The target is phenazine biosynthesis protein PhzA from Pseudomonas fluorescens.

Target sequence: MPGSLSSGGFNDHLELRRKNRATVDQYMRTNGEDRLRRHELFTPDGSGGSWNTETGEPLVFKGHAKLAALGVWLHQCFPDWQWHNVRVFETDNPNHFWVESDGRGTTRVPGYPEGYCENHYIHSFELDNGKITQNREFMNPFEQLRALGIPVPKIKREGIPAS

Starting minibinder sequence: MKKKKPTDEEVKELMKKYFKIIMEKGSNPEELSEEDQEVLEEFKELMAENGVIEFFFEAFELFMEYDPEEKKYKVKD

Modelled complex:
Amino acid sequence: MPGSLSSGGFNDHLELRRKNRATVDQYMRTNGEDRLRRHELFTPDGSGGSWNTETGEPLVFKGHAKLAALGVWLHQCFPDWQWHNVRVFETDNPNHFWVESDGRGTTRVPGYPEGYCENHYIHSFELDNGKITQNREFMNPFEQLRALGIPVPKIKREGIPAS
Amino acid sequence: MKKKKPTDEEVKELMKKYFKIIMEKGSNPEELSEEDQEVLEEFKELMAENGVIEFFFEAFELFMEYDPEEKKYKVKD
């Protein structure tokens, strides 16, 4: 188990947290051409993916080759993507972080009209000694559909008090 | 008029050109020549016809290789 206490005690946990946090911070700063190397932040068998799919099954990219292909895909489809309002939350596990953020950018996905996406994200990171073993992305899929020009049905919320 | 479908060999060459453009210049139209833009448009049409994500990832696996000095992928020779 990464981060297990041993002869190093509490200080091993602090150093491990710092190393892991630096990788999480780097991931959230990756944009533009830096996405072509984002796979380097992962362990060789690490994975990333989206937990918001139309099938209900996660879309997972495992290993450096698939993660690099995803990086190229994202570079093409979201050429000016930026993360904003990034807040990193440490957990009681030194190898597990949650991040809240906003994301924005132009969408140029093949087969769809050009658009603009603004959305809200949660990323879960599990790490091993400074490298990501698993990244999971959660977001509002209705905003993604709107950005692609796909109609989103109205959900009736009559009688629900909201501001 | 509808374009004639390319041969397998023409598709292979198109995919290599596409990946070279994206890896070197990105998708920013201001950096692309007229020839580059034609390649990007032609490849987008193929992706739209063939299941975009699966086609892209299969093509990447076939035509790209890791460059350990640059720590990114490049088009195979």

Every structure and every change in binding described here is computed, and none has been measured.

## Round 1: p.Phe57Trp/p.Phe60Ile

What happens when p.Phe57Trp/p.Phe60Ile reshapes the binder's third helix?

Prediction: The pair is predicted to destabilize the complex severely. In the parent sequence, the best design so far, Phe57 rests against target Phe61, Ala69 and Leu70, while Phe60 covers target Ala68, Ala69 and Val72. The variant cannot be placed reliably. This hydrophobic patch may be sensitive to shape, though neither substitution can be blamed alone.

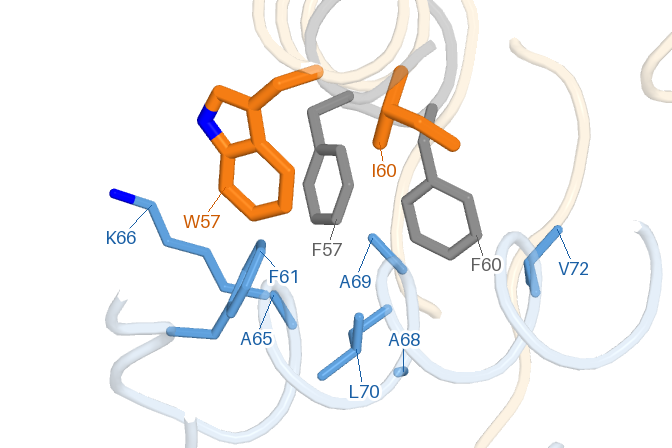
Binder p.Phe57Trp/p.Phe60Ile near target Phe61, Ala69 and Val72, with old side chains gray, new ones orange and target residues blue. The close-ups each come from a single predicted structure, whose polar contacts are dashed; the text counts only contacts that most of the models share.

## Round 2: p.Asn28Ala

Does p.Asn28Ala, in the loop after the first helix, matter?

Prediction: It is predicted to impair binding. Neither side chain touches the target consistently, so the effect is probably indirect. Binder Ile22 replaces Met23 against target Val72, and binder Lys71 loses its backbone hydrogen bond to target His39.

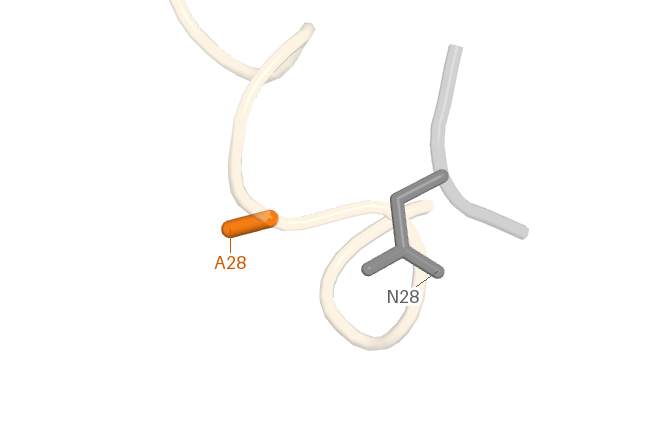
Binder p.Asn28Ala, with the old binder overlaid on the new pose.

## Round 3: p.Gly26Ala

How does the same loop respond to p.Gly26Ala?

Prediction: The added methyl group is predicted to diminish binding. Binder Gly26 grazes target His75, whereas alanine finds no lasting partner, and binder Met23 leaves target Leu36 and Val72. Restricting the flexible glycine backbone may shift the loop.

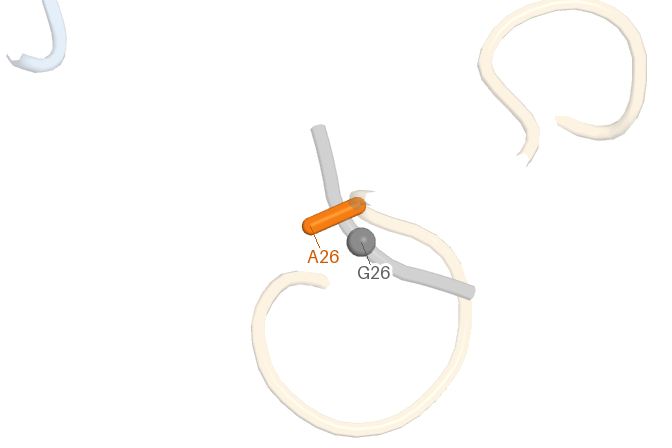
Binder p.Gly26Ala, with the old binder superimposed on the new pose.

## Round 4: p.Tyr66Asn/p.Tyr73Ser

What if p.Tyr66Asn/p.Tyr73Ser puts smaller polar residues on the binder's strands?

Prediction: This is predicted to impair binding greatly. Binder Tyr66 normally hydrogen-bonds to target Glu40, and binder Tyr73 lies against target His39, Ala65 and Ala68. Without the rings, no dependable pose emerges. The replacements probably lack the reach and surface area, but their separate effects are unknown.

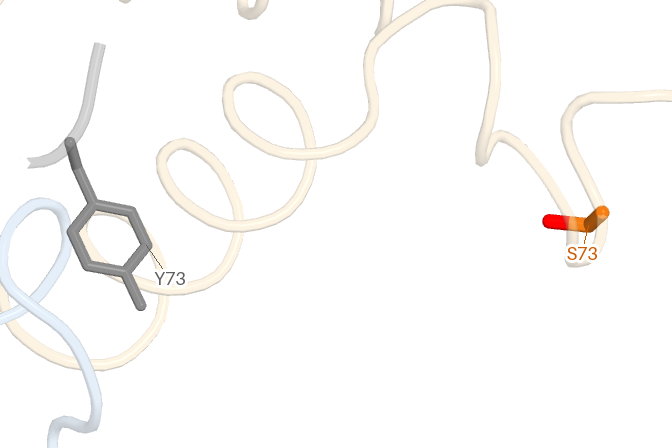
Binder p.Tyr73Ser, with the old binder laid over the new pose.

## Round 5: p.Glu70Tyr

What does p.Glu70Tyr do in the loop between the strands?

Prediction: It is predicted to destabilize the complex sharply. Binder Glu70 holds target Arg37 through a salt bridge and a backbone hydrogen bond. Tyrosine has no negative charge to offer the arginine, which may explain why the variant has no convincing docked position.

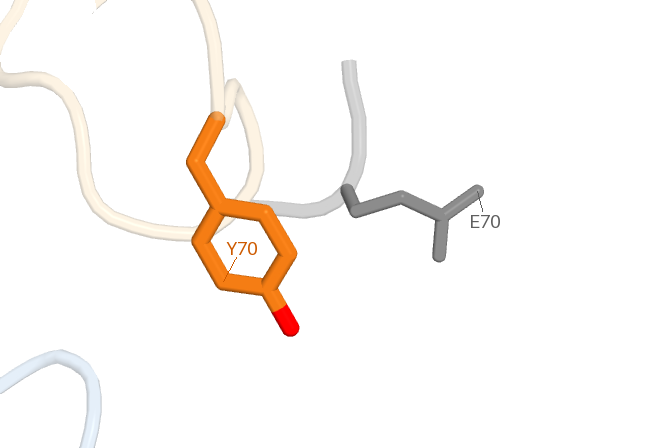
Binder p.Glu70Tyr, with the old binder aligned to the new pose.

## Round 6: p.Phe60Trp

How does the larger ring of p.Phe60Trp fare on the third helix?

Prediction: In this parent sequence, it is predicted to diminish binding. Tryptophan still covers target Ala68, Ala69 and Val72 and adds a hydrogen bond to the backbone of target Ala65. Losses elsewhere may outweigh that gain: binder Met23 leaves target Leu36 and Val72, and binder Tyr66 loses its bond to target Glu40.

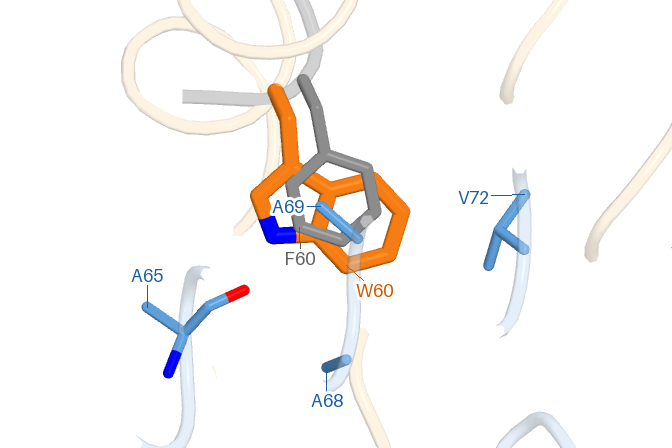
Binder p.Phe60Trp beside target Ala65, Ala68, Ala69 and Val72.

## Round 7: p.Phe60Tyr

And what about adding a hydroxyl with p.Phe60Tyr?

Prediction: Tyrosine is predicted to impair binding severely. The ring keeps the same target neighbors, but its hydroxyl gains no hydrogen bond, and binder Glu70 lets go of target Arg37. An unpaired polar group on a hydrophobic surface could contribute to the penalty.

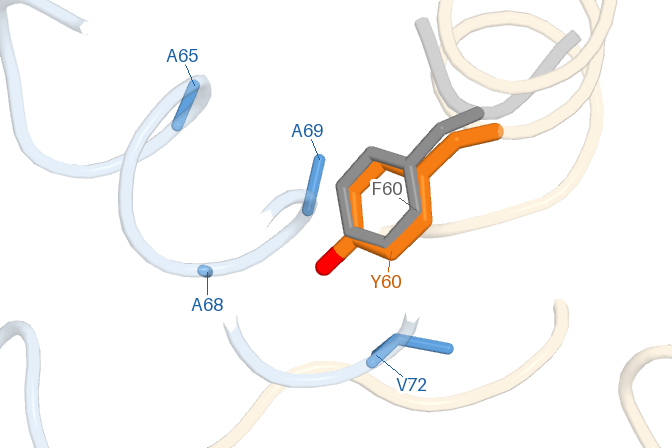
Binder p.Phe60Tyr beside target Ala65, Ala68, Ala69 and Val72.

## Round 8: p.Ile53Met

What follows from p.Ile53Met, early in the third helix?

Prediction: Methionine is predicted to improve binding, and it joins the parent sequence. Isoleucine touches only target Trp73, while methionine also reaches target Phe61. Its longer, unbranched side chain seems able to span both aromatic rings.

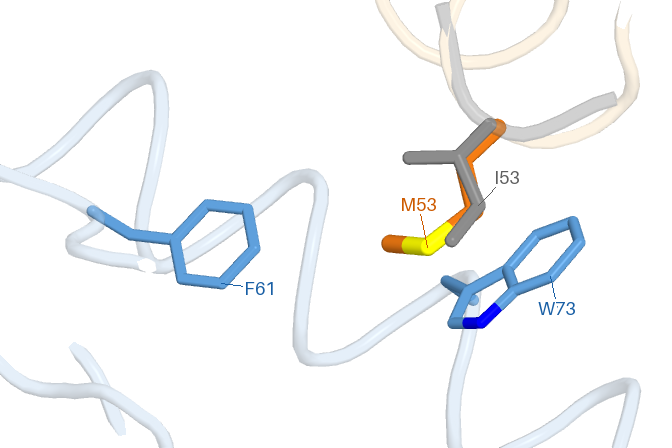
Binder p.Ile53Met with target Phe61 and Trp73.

## Round 9: p.Val52Ser/p.Phe60Trp

How does p.Val52Ser/p.Phe60Trp behave in the third helix and the loop before it?

Prediction: Together they are predicted to stabilize the complex, and both are carried forward. Binder Val52 sits against target Trp73 and Pro110, while serine only brushes that tryptophan. Binder Trp60 again bonds to the backbone of target Ala65, and binder Ser27 gains hydrogen bonds to target Glu33 and His75. Given round 6, Ser52, Met53 or both may help accommodate the larger ring.

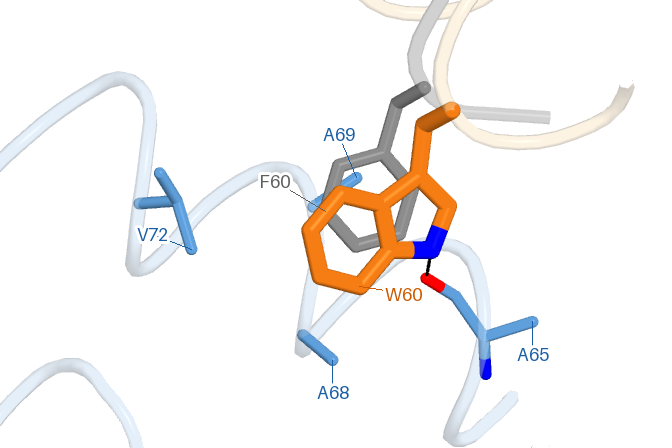
Binder p.Phe60Trp among target Ala65, Ala68, Ala69 and Val72.

## Round 10: p.Met23Ile

What is the effect of p.Met23Ile in the first helix?

Prediction: The branched residue is predicted to diminish binding. By now binder Met23 only skims target Val72, and isoleucine makes no persistent contact. Binder Met47 also loses target Pro110, so the cost may arise partly elsewhere.

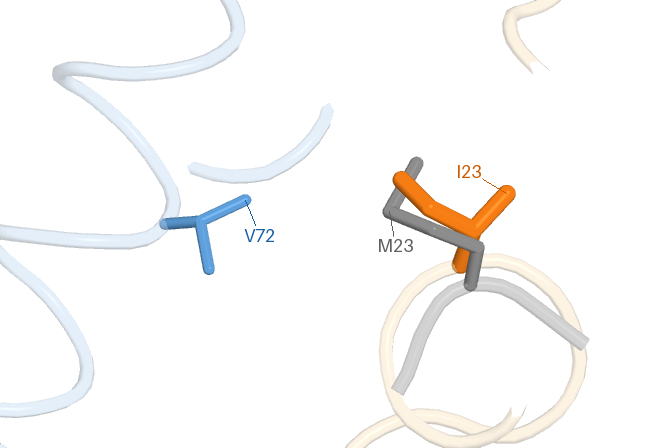
Binder p.Met23Ile near target Val72.

## Round 11: p.Trp60Phe

What happens when p.Trp60Phe restores the original ring?

Prediction: The reversal is predicted to destabilize the complex. Phenylalanine still covers target Ala68, Ala69 and Val72 but lacks the ring NH that bonds to the backbone of target Ala65. Binder Ser27 also releases target Glu33. This isolates a benefit of Trp60 in the current parent sequence, although round 6 shows that its hydrogen bond is not sufficient alone.

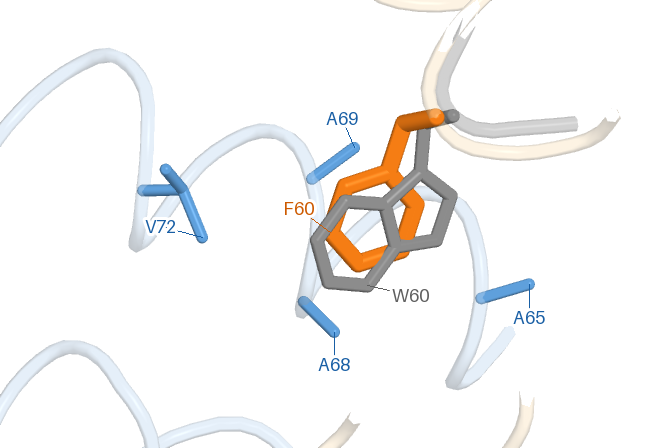
Binder p.Trp60Phe facing target Ala65, Ala68, Ala69 and Val72.

## Round 12: p.Tyr18His

How does the first helix take p.Tyr18His?

Prediction: Histidine is predicted to impair binding. Binder Tyr18 leans on target Val72, whereas the smaller, more polar ring touches and hydrogen-bonds to target Gln76. Meanwhile binder Ser27 loses its bonds to target Glu33, a loss the new contacts may not repay.

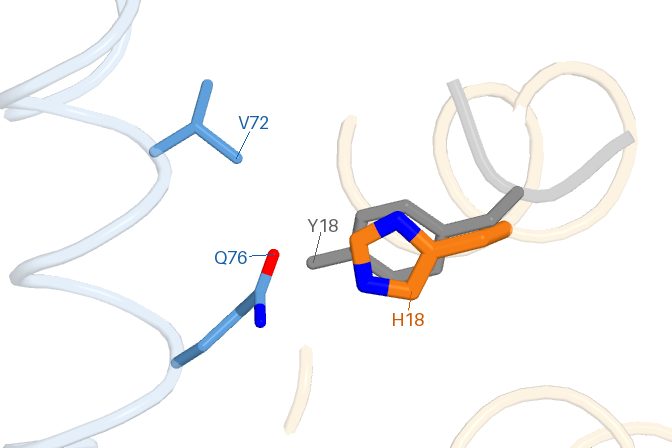
Binder p.Tyr18His with target Val72 and Gln76.

## Round 13: p.Met53Lys

What does a charge on the third helix do, through p.Met53Lys?

Prediction: Binding is predicted to stay about the same, and Met53 remains. Lysine keeps contact with target Trp73, presumably through its hydrocarbon stem, but loses target Phe61. Reaching that phenylalanine may therefore not explain round 8, and a flexible, unbranched chain could matter more.

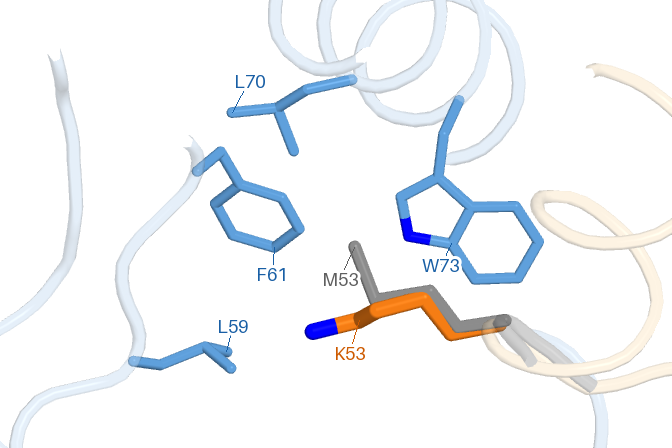
Binder p.Met53Lys near target Leu59, Phe61, Leu70 and Trp73.

## Round 14: p.Gly26Ala/p.Tyr73Trp

What comes of enlarging a loop residue and a strand residue with p.Gly26Ala/p.Tyr73Trp?

Prediction: The pair is predicted to leave binding essentially unchanged and is not kept. Binder Ala26 meets target Glu33 more fully than glycine does. Binder Trp73 stays on target Ala65 and Ala68 but hydrogen-bonds to target His39 instead of the Ala65 backbone. Gains and losses may cancel.

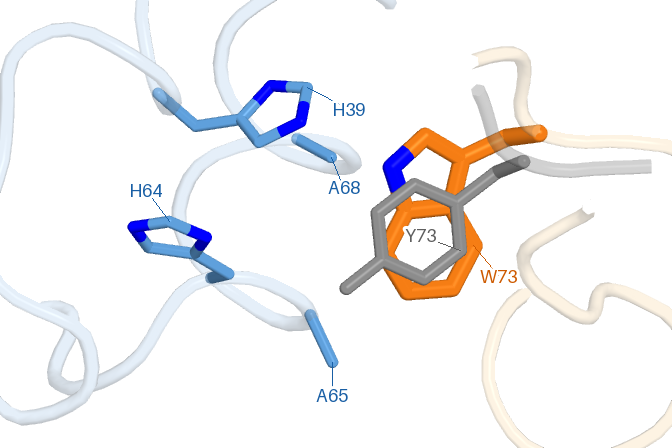
Binder p.Tyr73Trp beside target His39, His64, Ala65 and Ala68.

## Round 15: p.Phe43Gln

How does the polar substitution p.Phe43Gln fare in the second helix?

Prediction: It is predicted to boost binding slightly and enters the parent sequence. Phenylalanine simply rests against target Gln76, while glutamine hydrogen-bonds to it. An amide is plausibly a better match for another amide.

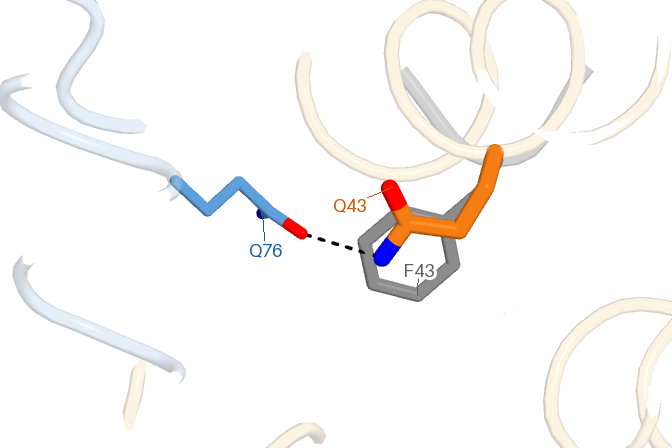
Binder p.Phe43Gln next to target Gln76.

## Round 16: p.Gly26Ala/p.Tyr73Trp

With binder Gln43 in place, what does p.Gly26Ala/p.Tyr73Trp do?

Prediction: Predicted binding again holds level, so the parent sequence stands. Binder Trp73 makes the same hydrogen-bond exchange and also touches target His64. Binder Ala26 just grazes target Leu36, and neighboring Ser27 loses its bond to target His75, perhaps offsetting any gain.

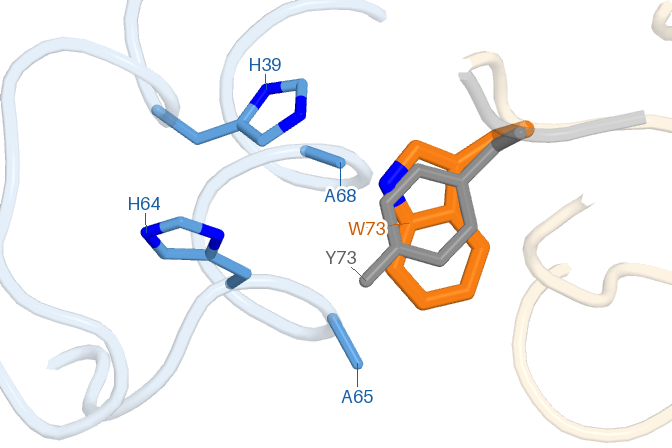
Binder p.Tyr73Trp among target His39, His64, Ala65 and Ala68.

## Round 17: p.Pro6Leu/p.Gly26Ala

What about the loop substitutions p.Pro6Leu/p.Gly26Ala?

Prediction: They are predicted to make little difference to binding, and neither is kept. Binder position 6 has no regular target contact with either residue, and binder Ala26 lightly touches target Glu33 and Leu36. Binder Ser27 loses its bonds to target Glu33 and His75, and the contacts do not explain why this costs so little.

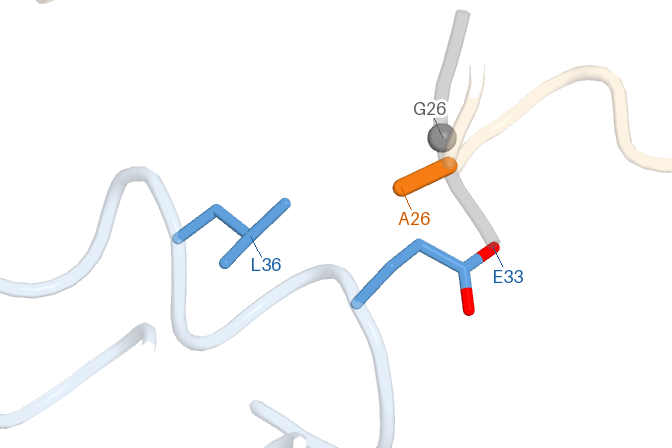
Binder p.Gly26Ala near target Glu33 and Leu36.

## What PhzA wants from a binder

The best design carries p.Phe43Gln/p.Val52Ser/p.Ile53Met/p.Phe60Trp, a combination predicted to improve binding greatly over the start, with a confidently modelled interface.

Final sequence: MKKKKPTDEEVKELMKKYFKIIMEKGSNPEELSEEDQEVLEEQKELMAENGSMEFFFEAWELFMEYDPEEKKYKVKD

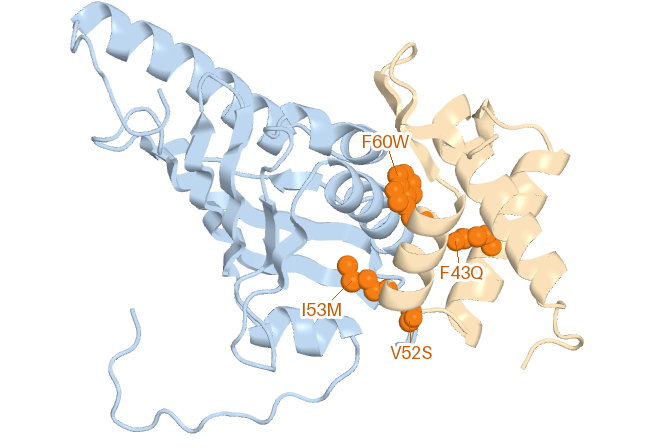
The whole final complex, with the target pale blue, the binder pale orange and side chains that differ from the start as orange spheres.

The predictions favor a hydrophobic face, built from binder Met47, Met53, Phe56, Phe57 and Trp60, over target Phe61, Pro110 and the helix spanning Ala65 to Trp73. Binder position 53 does well with a long, unbranched side chain. Position 60 prefers tryptophan once Ser52 and Met53 are present, but phenylalanine in the starting sequence, so a rejected substitution can be worth retesting.

Around that core, the predictions favor keeping binder Tyr18, Met23 and Asn28, a large aromatic residue at binder position 73 and, slightly, Gln43 opposite target Gln76. Binder Ser27 supplies hydrogen bonds to target Glu33 and His75, though losing them is not always costly.

They argue most strongly against tyrosine at binder position 60 or 70, against shrinking both strand tyrosines together, and against p.Phe57Trp/p.Phe60Ile. An added hydrogen bond does not guarantee better predicted binding, so each one has to be weighed against what shifts elsewhere in the interface.